Scientist: The target is a bacterial bAvd-like domain-containing protein: MIKRWRLSLGTSIEKSILTLLEQIIMAKNAPKPMKAAFLLKASGTLEVLILKIRLLLEKKLVNETRVFQLQSQTQEIGRMLGGWLKSSQSQ

The starting binder is a nanobody: QVQLQESGGGLVQAGGSLRLSCKASGILVSIVNTTWYRQAPGKERELVALITMFGLANTVDSVKGRFTISRDNVQNTVYLEMNNLKPEDTAVYYCNALRIRTLEDYWGQGTQVTVSS

Computed backbone of the complex, before any changes:
Amino acid sequence: MIKRWRLSLGTSIEKSILTLLEQIIMAKNAPKPMKAAFLLKASGTLEVLILKIRLLLEKKLVNETRVFQLQSQTQEIGRMLGGWLKSSQSQ
Amino acid sequence: QVQLQESGGGLVQAGGSLRLSCKASGILVSIVNTTWYRQAPGKERELVALITMFGLANTVDSVKGRFTISRDNVQNTVYLEMNNLKPEDTAVYYCNALRIRTLEDYWGQGTQVTVSS
């Protein structure tokens, strides 16, 4: 039961991370007027990832220390994406 | 117009307690991730505690068991309860609100916490 939860949630998280990376790459390569669309898609993927990280702790699949590390990384990514969004909309 | 106002800092002796407040206006604390950072003189700002928009609270290991982050949706305020304070906790404490959906973030001005031995 726990092993199956770990595999399915783990796979789902990995998919979200890859999707997030794809959206970041698309934002990097997009013309300036189109960057915001990819960045806002990335924000949606990030929100889902944050929910999945909560599920890891709720299902007791990782400890609080590991969850804190993941949460810290998502906060940094969110602030970075926000900086990119502001930059893409100026000028 | 979104504003965050920290309060509750001050001078306290080692072993003492303080409760910091981050009162939000112009945005609901229930739709943002709220984090507390601290910055001691000459050091980089470090993340100390967070509570996500989904309500999951957590703290860095160095303060685990001593600090607790909580959220009051009625008062639209996030708290950092600090117990058994140590001189190394001396810093300016900042709250940050990040709305993931829009990627907007907001900062308070900070509140000084000074722990004397």
């Amino acid at each position: 039961m726990i092993k199956r939860w770990r595999l399915s949630l783990g796979t789902s998280i990995e998919k979200s991370i890859l999707t997030l990376l794809e959206q970041i790459i698309m934002a990097k390569n997009a013309p300036k007027p189109m960057k915001a669309a990819f960045l806002l898609k990335a924000s949606g993927t990030l929100e889902v990832l944050i929910l999945k990280i909560r599920l890891l702790l709720e299902k007791k699949l990782v400890n609080e220390t590991r969850v804190f590390q993941l949460q810290s990384q998502t906060q940094e990514i969110g602030r970075m994406l926000g900086g990119w969004l502001k930059s893409s909309q100026s000028q | 117009q979104v504003q965050l106002q920290e309060s509750g800092g001050g001078l306290v002796q080692a072993g003492g307690s303080l409760r910091l407040s981050c009162k939000a206006s112009g945005i609901l604390v229930s739709i943002v991730n709220t984090t507390w950072y601290r910055q001691a003189p000459g050091k980089e700002r470090e993340l100390v505690a967070l509570i996500t928009m989904f309500g999951l609270a957590n703290t860095v290991d160095s303060v685990k068991g001593r600090f607790t982050i909580s959220r009051d949706n009625v008062q639209n305020t996030v708290y950092l309860e600090m117990n058994n304070l140590k001189p190394e906790d001396t810093a300016v404490y900042y709250c940050n609100a990040l709305r993931i959906r829009t990627l907007e973030d907001y900062w308070g001005q900070g509140t000084q916490v000074t722990v004397s031995s």

Where do they meet?

Colleague: On the target's helices, from L39 to K86. The binder's CDR1 touches target Q75, CDR2 covers the stretch from E47 to Q71, and CDR3 reaches S43, E47 and the patch from G78 to L85. Framework residues join in, notably at target F68. Numbering is sequential along each chain, with no antibody scheme. All structures and binding effects here are computed, not measured.

Scientist: The parent is the best design so far, and each step changes it. What about T to K at position 35 and N to D at position 58?

Colleague: Predicted binding is sharply reduced, with no reliable pose. Binder T35 rests on target Q75, while N58 hydrogen-bonds to target Q71 and the backbone of E64. Lysine may be too long, and aspartate lacks asparagine's hydrogen-bond donor, but either change could be responsible.

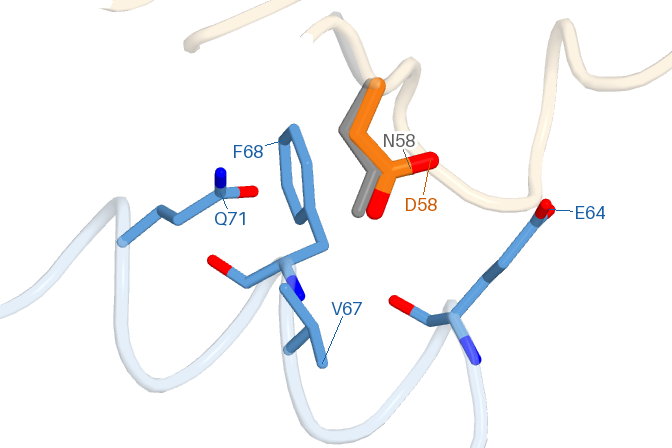
N to D at position 58, overlaid on the parent's pose near target E64, F68 and Q71, with the old side chain gray, the new one orange and target residues blue. The close-ups each come from a single predicted structure, whose polar contacts are dashed; the discussion ignores those that don't recur across predictions.

Scientist: In CDR1, S to R at position 30 and N to Q at position 33?

Colleague: That pair comes out far behind in the prediction and cannot be placed confidently. Binder S30 has no steady contact, and N33 hydrogen-bonds to target Q75. Glutamine keeps the amide, so the contacts offer no clear explanation.

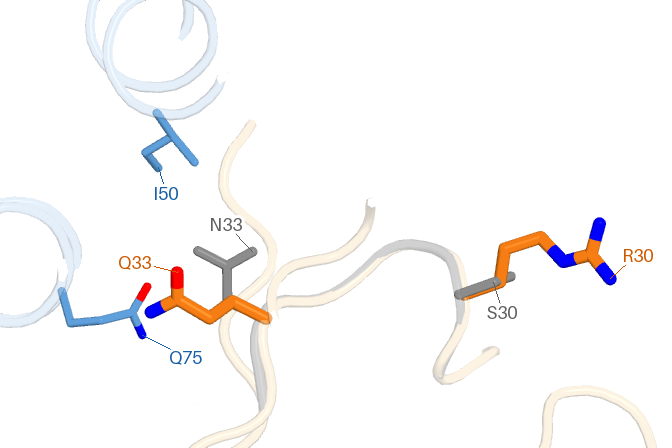
N to Q at 33 and S to R at 30, overlaid on the parent's pose, with target I50 and Q75.

Scientist: F to Y at position 54, I to L at position 100, and E to D at position 104?

Colleague: These are predicted to stabilize the complex, and they give a new parent. Binder F54 packs on target I50 and L51; tyrosine keeps L51 and hydrogen-bonds to E47, a natural partner for its hydroxyl. L100 leaves target I50 but stays against L46 and E47, and its backbone replaces that of binder R101 in bonding to target S43. D104 just grazes target K86. Binder Y37 and N96 also gain hydrogen bonds to target Q75 as N33 loses its own. No single change can claim the credit.

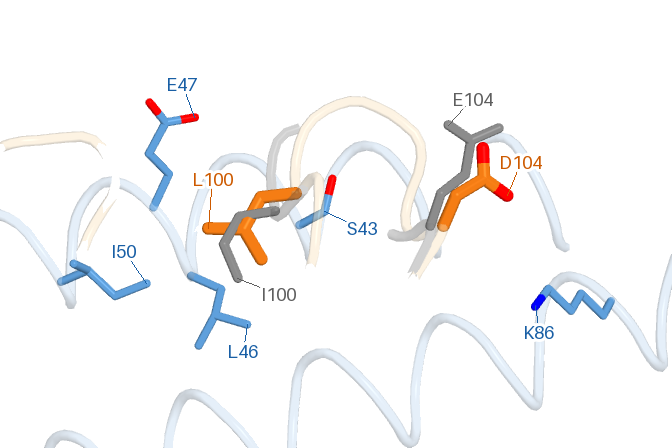
I to L at 100 and E to D at 104, with target S43, L46, E47, I50 and K86.

Scientist: N to Q at position 33, this time with L to F at position 56?

Colleague: Predicted binding is improved, and both are carried forward. Binder N33 only brushes the target in the parent, whereas the longer glutamine hydrogen-bonds to target Q75. F56 stays on target R54 but gives up L57. Since Q33 is accepted here, R30 may explain the earlier loss, although the parents differ.

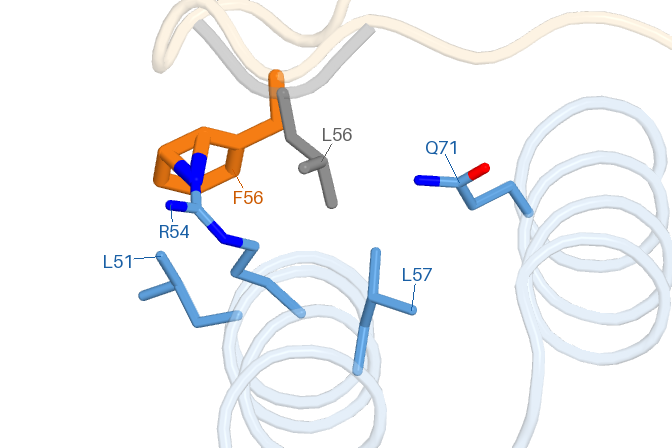
L to F at 56, with target L51, R54, L57 and Q71.

Scientist: L to F at position 50 and F to W at position 56?

Colleague: The combination is predicted to be strongly deleterious, leaving no dependable pose. Binder L50 lies against target F68 and Q71, and F56 against R54. Both side chains grow, so crowding is plausible.

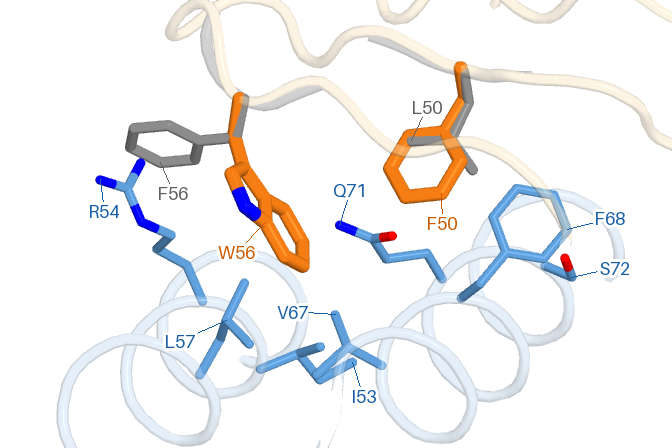
F to W at 56 and L to F at 50, overlaid on the parent's pose, with target R54, L57, F68 and Q71.

Scientist: F to Y at position 56 and L to I at position 98?

Colleague: They are predicted to destabilize the complex considerably. Yet Y56 adds a hydrogen bond to target R54, and I98 touches target R79 as well as G78. Binder D105 does stop packing on R79, but the contacts don't account for so large a drop.

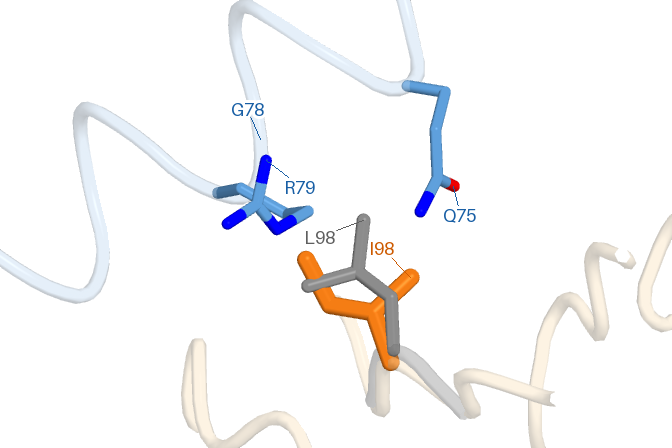
L to I at 98, with target Q75, G78 and R79.

Scientist: T to S at position 59, L to D at position 98, and L to F at position 100?

Colleague: Predicted binding falls steeply, and the pose becomes uncertain. Binder T59 hardly meets the target, but L98 covers target G78 and L100 packs on E47. Glycine leaves the helix surface exposed, and burying a charge against it is probably costly. The larger F100 may also fit poorly.

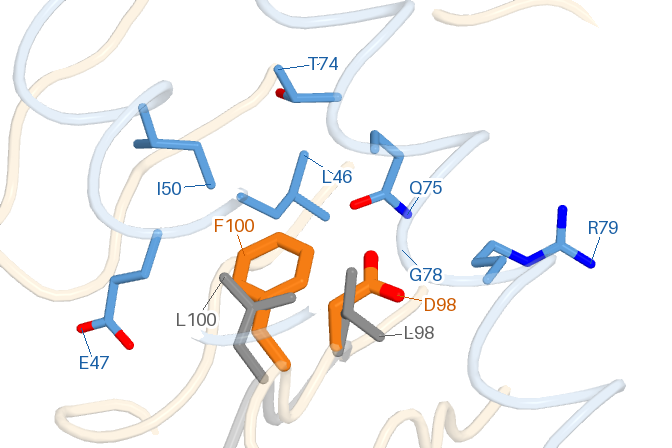
L to F at 100 and L to D at 98, overlaid on the parent's pose, with target L46, E47, G78 and R79.

Scientist: L to G at position 50 and L to F at position 98?

Colleague: This lands far behind the parent in the prediction, without a trustworthy pose. Glycine removes the side chain that meets target F68 and Q71, and a rigid ring may not settle over target G78 as leucine does.

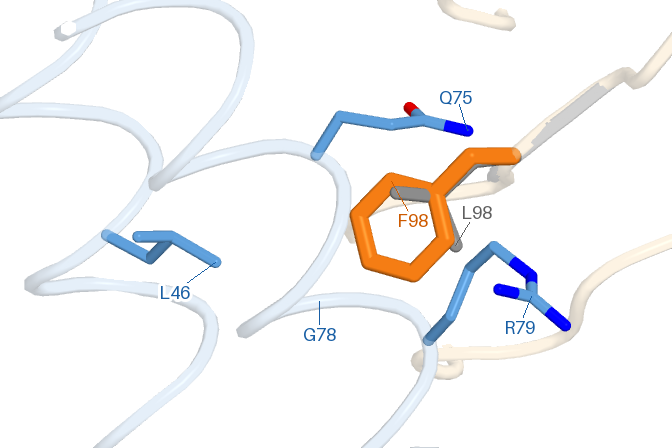
L to F at 98, overlaid on the parent's pose, with target L46, Q75, G78 and R79.

Scientist: N to D at position 96 and L to V at position 98?

Colleague: Together they are predicted to be highly deleterious, and no clear binding mode emerges. Binder N96 hydrogen-bonds to target Q75, and valine has less reach than the leucine on target G78. Every replacement of L98 so far accompanies a large loss, suggesting its shape matters, though none comes alone.

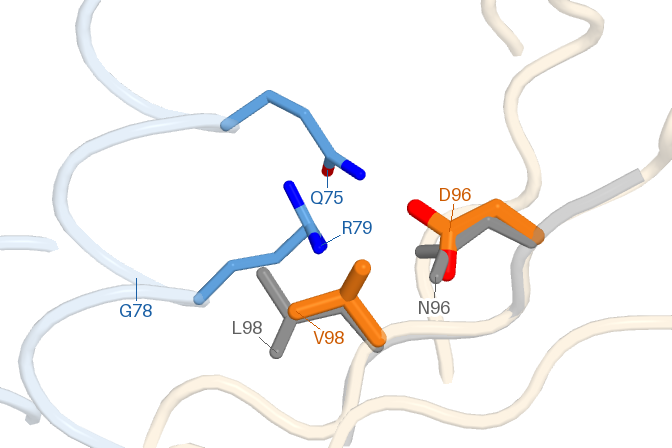
L to V at 98 and N to D at 96, overlaid on the parent's pose, with target Q75, G78 and R79.

Scientist: F to S at position 56 and L to F at position 103?

Colleague: Predicted binding is reduced, though less drastically. Serine only skims target R54, where phenylalanine packs. Binder L103 sits among target L39, L40, S43, L81, G82 and L85; F103 picks up G78 but loses L39, L40 and L85. Extra packing by binder Y54 and L98 apparently cannot compensate.

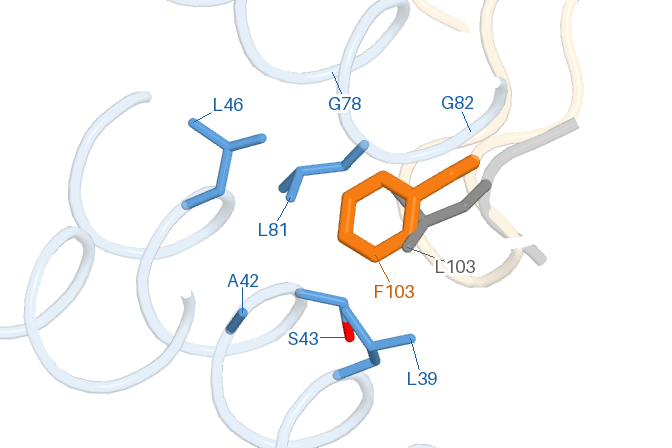
L to F at 103, with target L39, S43, G78, L81 and G82.

Scientist: L to M at position 103 and D to E at position 105?

Colleague: The prediction puts this variant well behind. M103 remains in the hydrophobic patch but loses target L40 and G82. E105 keeps the salt bridge to target R79, while binder W107 loses its packing there. The longer acid may disturb that arrangement, or flexible methionine may fill the patch less snugly.

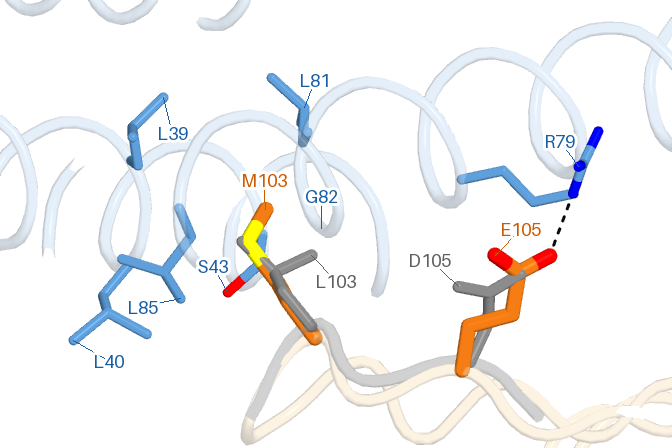
L to M at 103 and D to E at 105, with target L39, L40, R79, G82 and L85.

Scientist: Q to Y at position 33 and Y to K at position 54?

Colleague: These are predicted to destabilize the complex severely, with no credible pose. Binder Q33 hydrogen-bonds to target Q75, and Y54 to target E47. Lysine could in principle pair with E47, but it has no ring to lay on target L51, and tyrosine may be too bulky at 33.

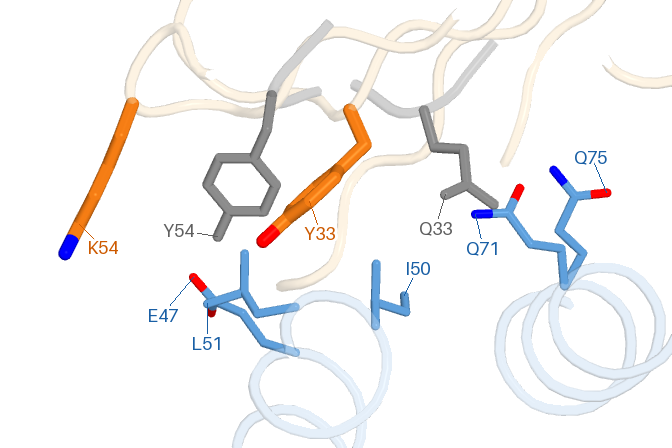
Q to Y at 33 and Y to K at 54, with target E47, I50, L51 and Q75.

Scientist: Y to V at position 54 and L to N at position 100?

Colleague: Predicted binding is greatly reduced, and the placement is unresolved. Both parent residues pack on target E47. Valine cannot supply tyrosine's hydrogen bond, and asparagine offers less nonpolar surface than leucine, so this region may lose support from both sides.

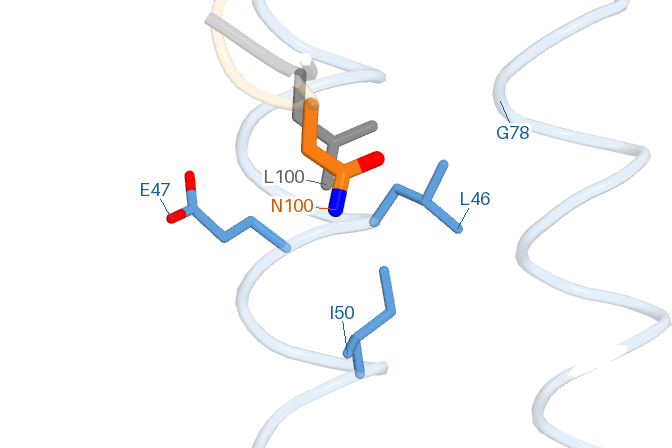
L to N at 100, with target L46, E47, I50 and G78.

Scientist: F to L at position 56, L to I at position 100, and D to R at position 104?

Colleague: The trio is predicted to be very deleterious and yields no convincing pose. Positions 56 and 100, on target R54 and E47, return to their starting residues. Arginine is new, and it might be repelled by target K86, which binder D104 lightly touches.

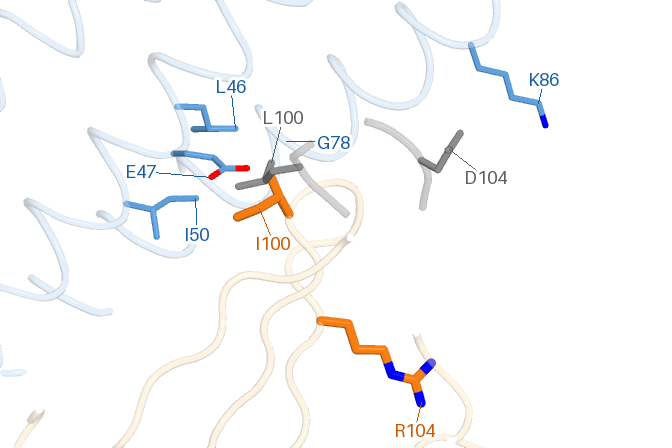
L to I at 100 and D to R at 104, with target L46, E47, I50 and K86.

Scientist: Y to F at position 54 and N to A at position 96?

Colleague: That comes out a long way behind in the prediction, with the pose in doubt. The changes remove the groups that hydrogen-bond to target E47 and Q75, respectively. Those bonds probably help anchor this parent, but their shares can't be separated.

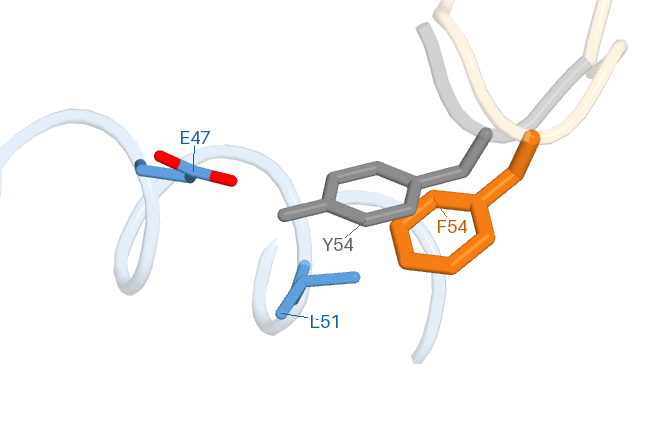
Y to F at 54, overlaid on the parent's pose, with target E47 and L51.

Scientist: F to L at position 56 and D to R at position 104, leaving position 100 alone?

Colleague: Predicted binding again drops heavily, and no firm pose appears. So isoleucine at 100 isn't needed for the loss. The remaining suspects are a positive charge near target K86 and the smaller side chain on target R54.

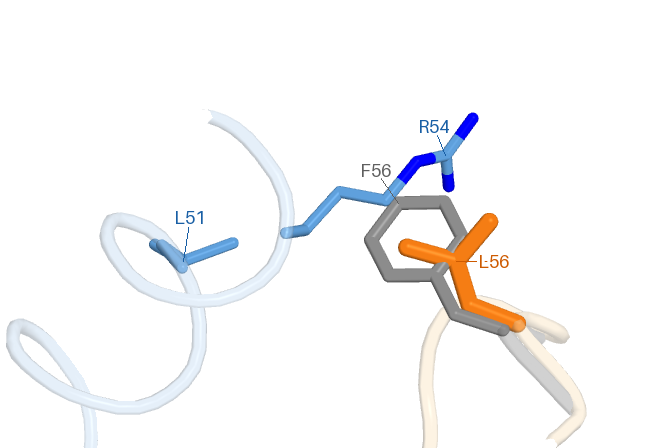
F to L at 56, overlaid on the parent's pose, with target L51 and R54.

Scientist: T to D at position 52 with F to L at position 56?

Colleague: This pair is predicted to be beneficial and becomes the parent. Binder D52 keeps threonine's contact with target I50 and adds a salt bridge to R54, while L56 packs on target R54 and regains L57. Binder M53 and Y54 pick up target I50, and Q33 gains a hydrogen bond to target T74. Leucine is acceptable at 56, at least alongside D52, which makes R104 the likelier cause of those earlier losses.

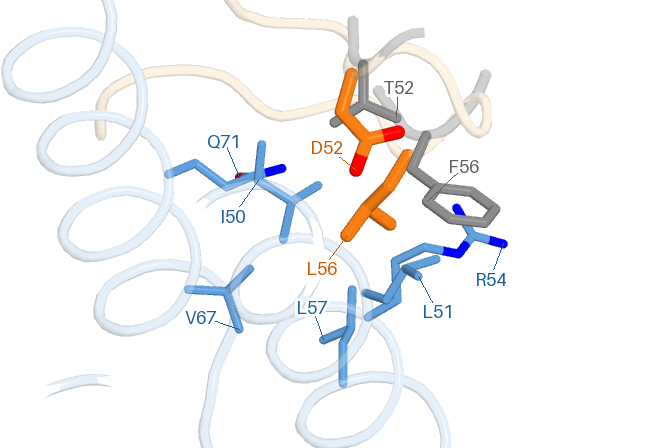
F to L at 56 and T to D at 52, with target I50, L51, R54 and L57.

Scientist: Y to M at position 54 and N to D at position 96?

Colleague: They are predicted to destabilize the complex markedly. M54 still touches target L51 and R54, but loses I50 and tyrosine's hydrogen bonds to E47 and, through the backbone, R54. D96 keeps the bond to target Q75 and adds a salt bridge to R79, yet binder Q33 and T35 lose contacts with target T74 and Q75, respectively. The new charge pair seems unable to offset these losses.

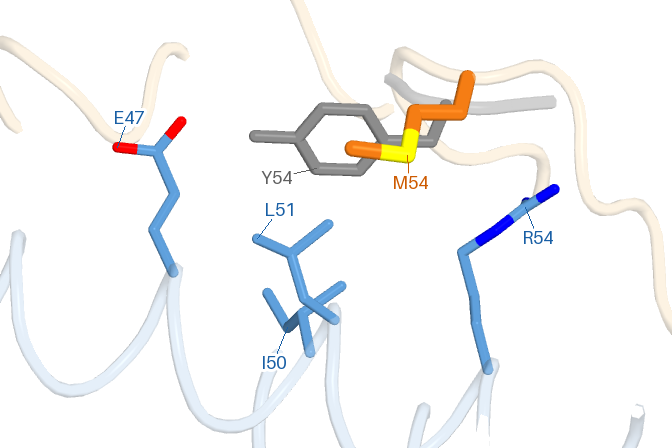
Y to M at 54, with target E47, I50, L51 and R54.

Scientist: Which design is best overall?

Colleague: The one with Q33, D52, Y54, L100 and D104, and with position 56 back to leucine. It comes out far ahead of the start in the prediction, with a confidently modelled interface. Its sequence is: QVQLQESGGGLVQAGGSLRLSCKASGILVSIVQTTWYRQAPGKERELVALIDMYGLANTVDSVKGRFTISRDNVQNTVYLEMNNLKPEDTAVYYCNALRLRTLDDYWGQGTQVTVSS

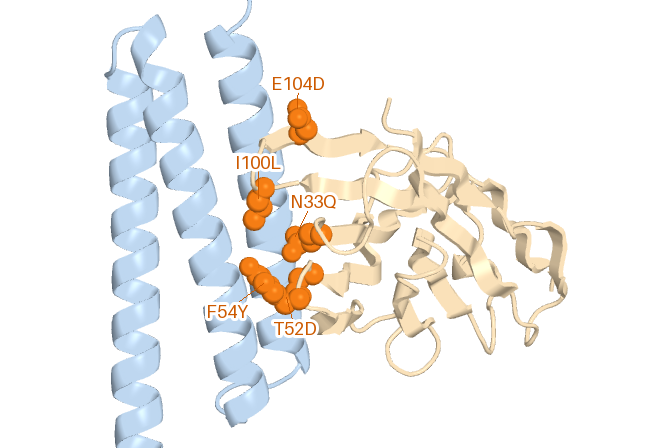
The whole final complex, with the target pale blue, the binder pale orange and side chains that differ from the start as orange spheres.

Scientist: What does this target want from a binder?

Colleague: The predictions favor polar partners around target Q75, supplied by binder Q33, T35, Y37 and N96, and an amide at 58 for target Q71. They favor tyrosine at 54, bonding to target E47 while covering I50 and L51, and aspartates at 52 and 105 facing target R54 and R79. Leucine suits the packing sites: 50 on target Q71, 56 on R54 and L57, 98 over G78, 100 on L46 and E47, and 103 in the patch around L39, L81 and L85. Binder framework residues L47, V60 and W107 add packing throughout to target F68 or R79.

The predictions argue against reshaping the leucines at 50, 98 and 103, giving up Y54, or putting a positive charge at 104. Because the changes come in groups, these preferences are inferences, and an added hydrogen bond or salt bridge does not guarantee better predicted binding.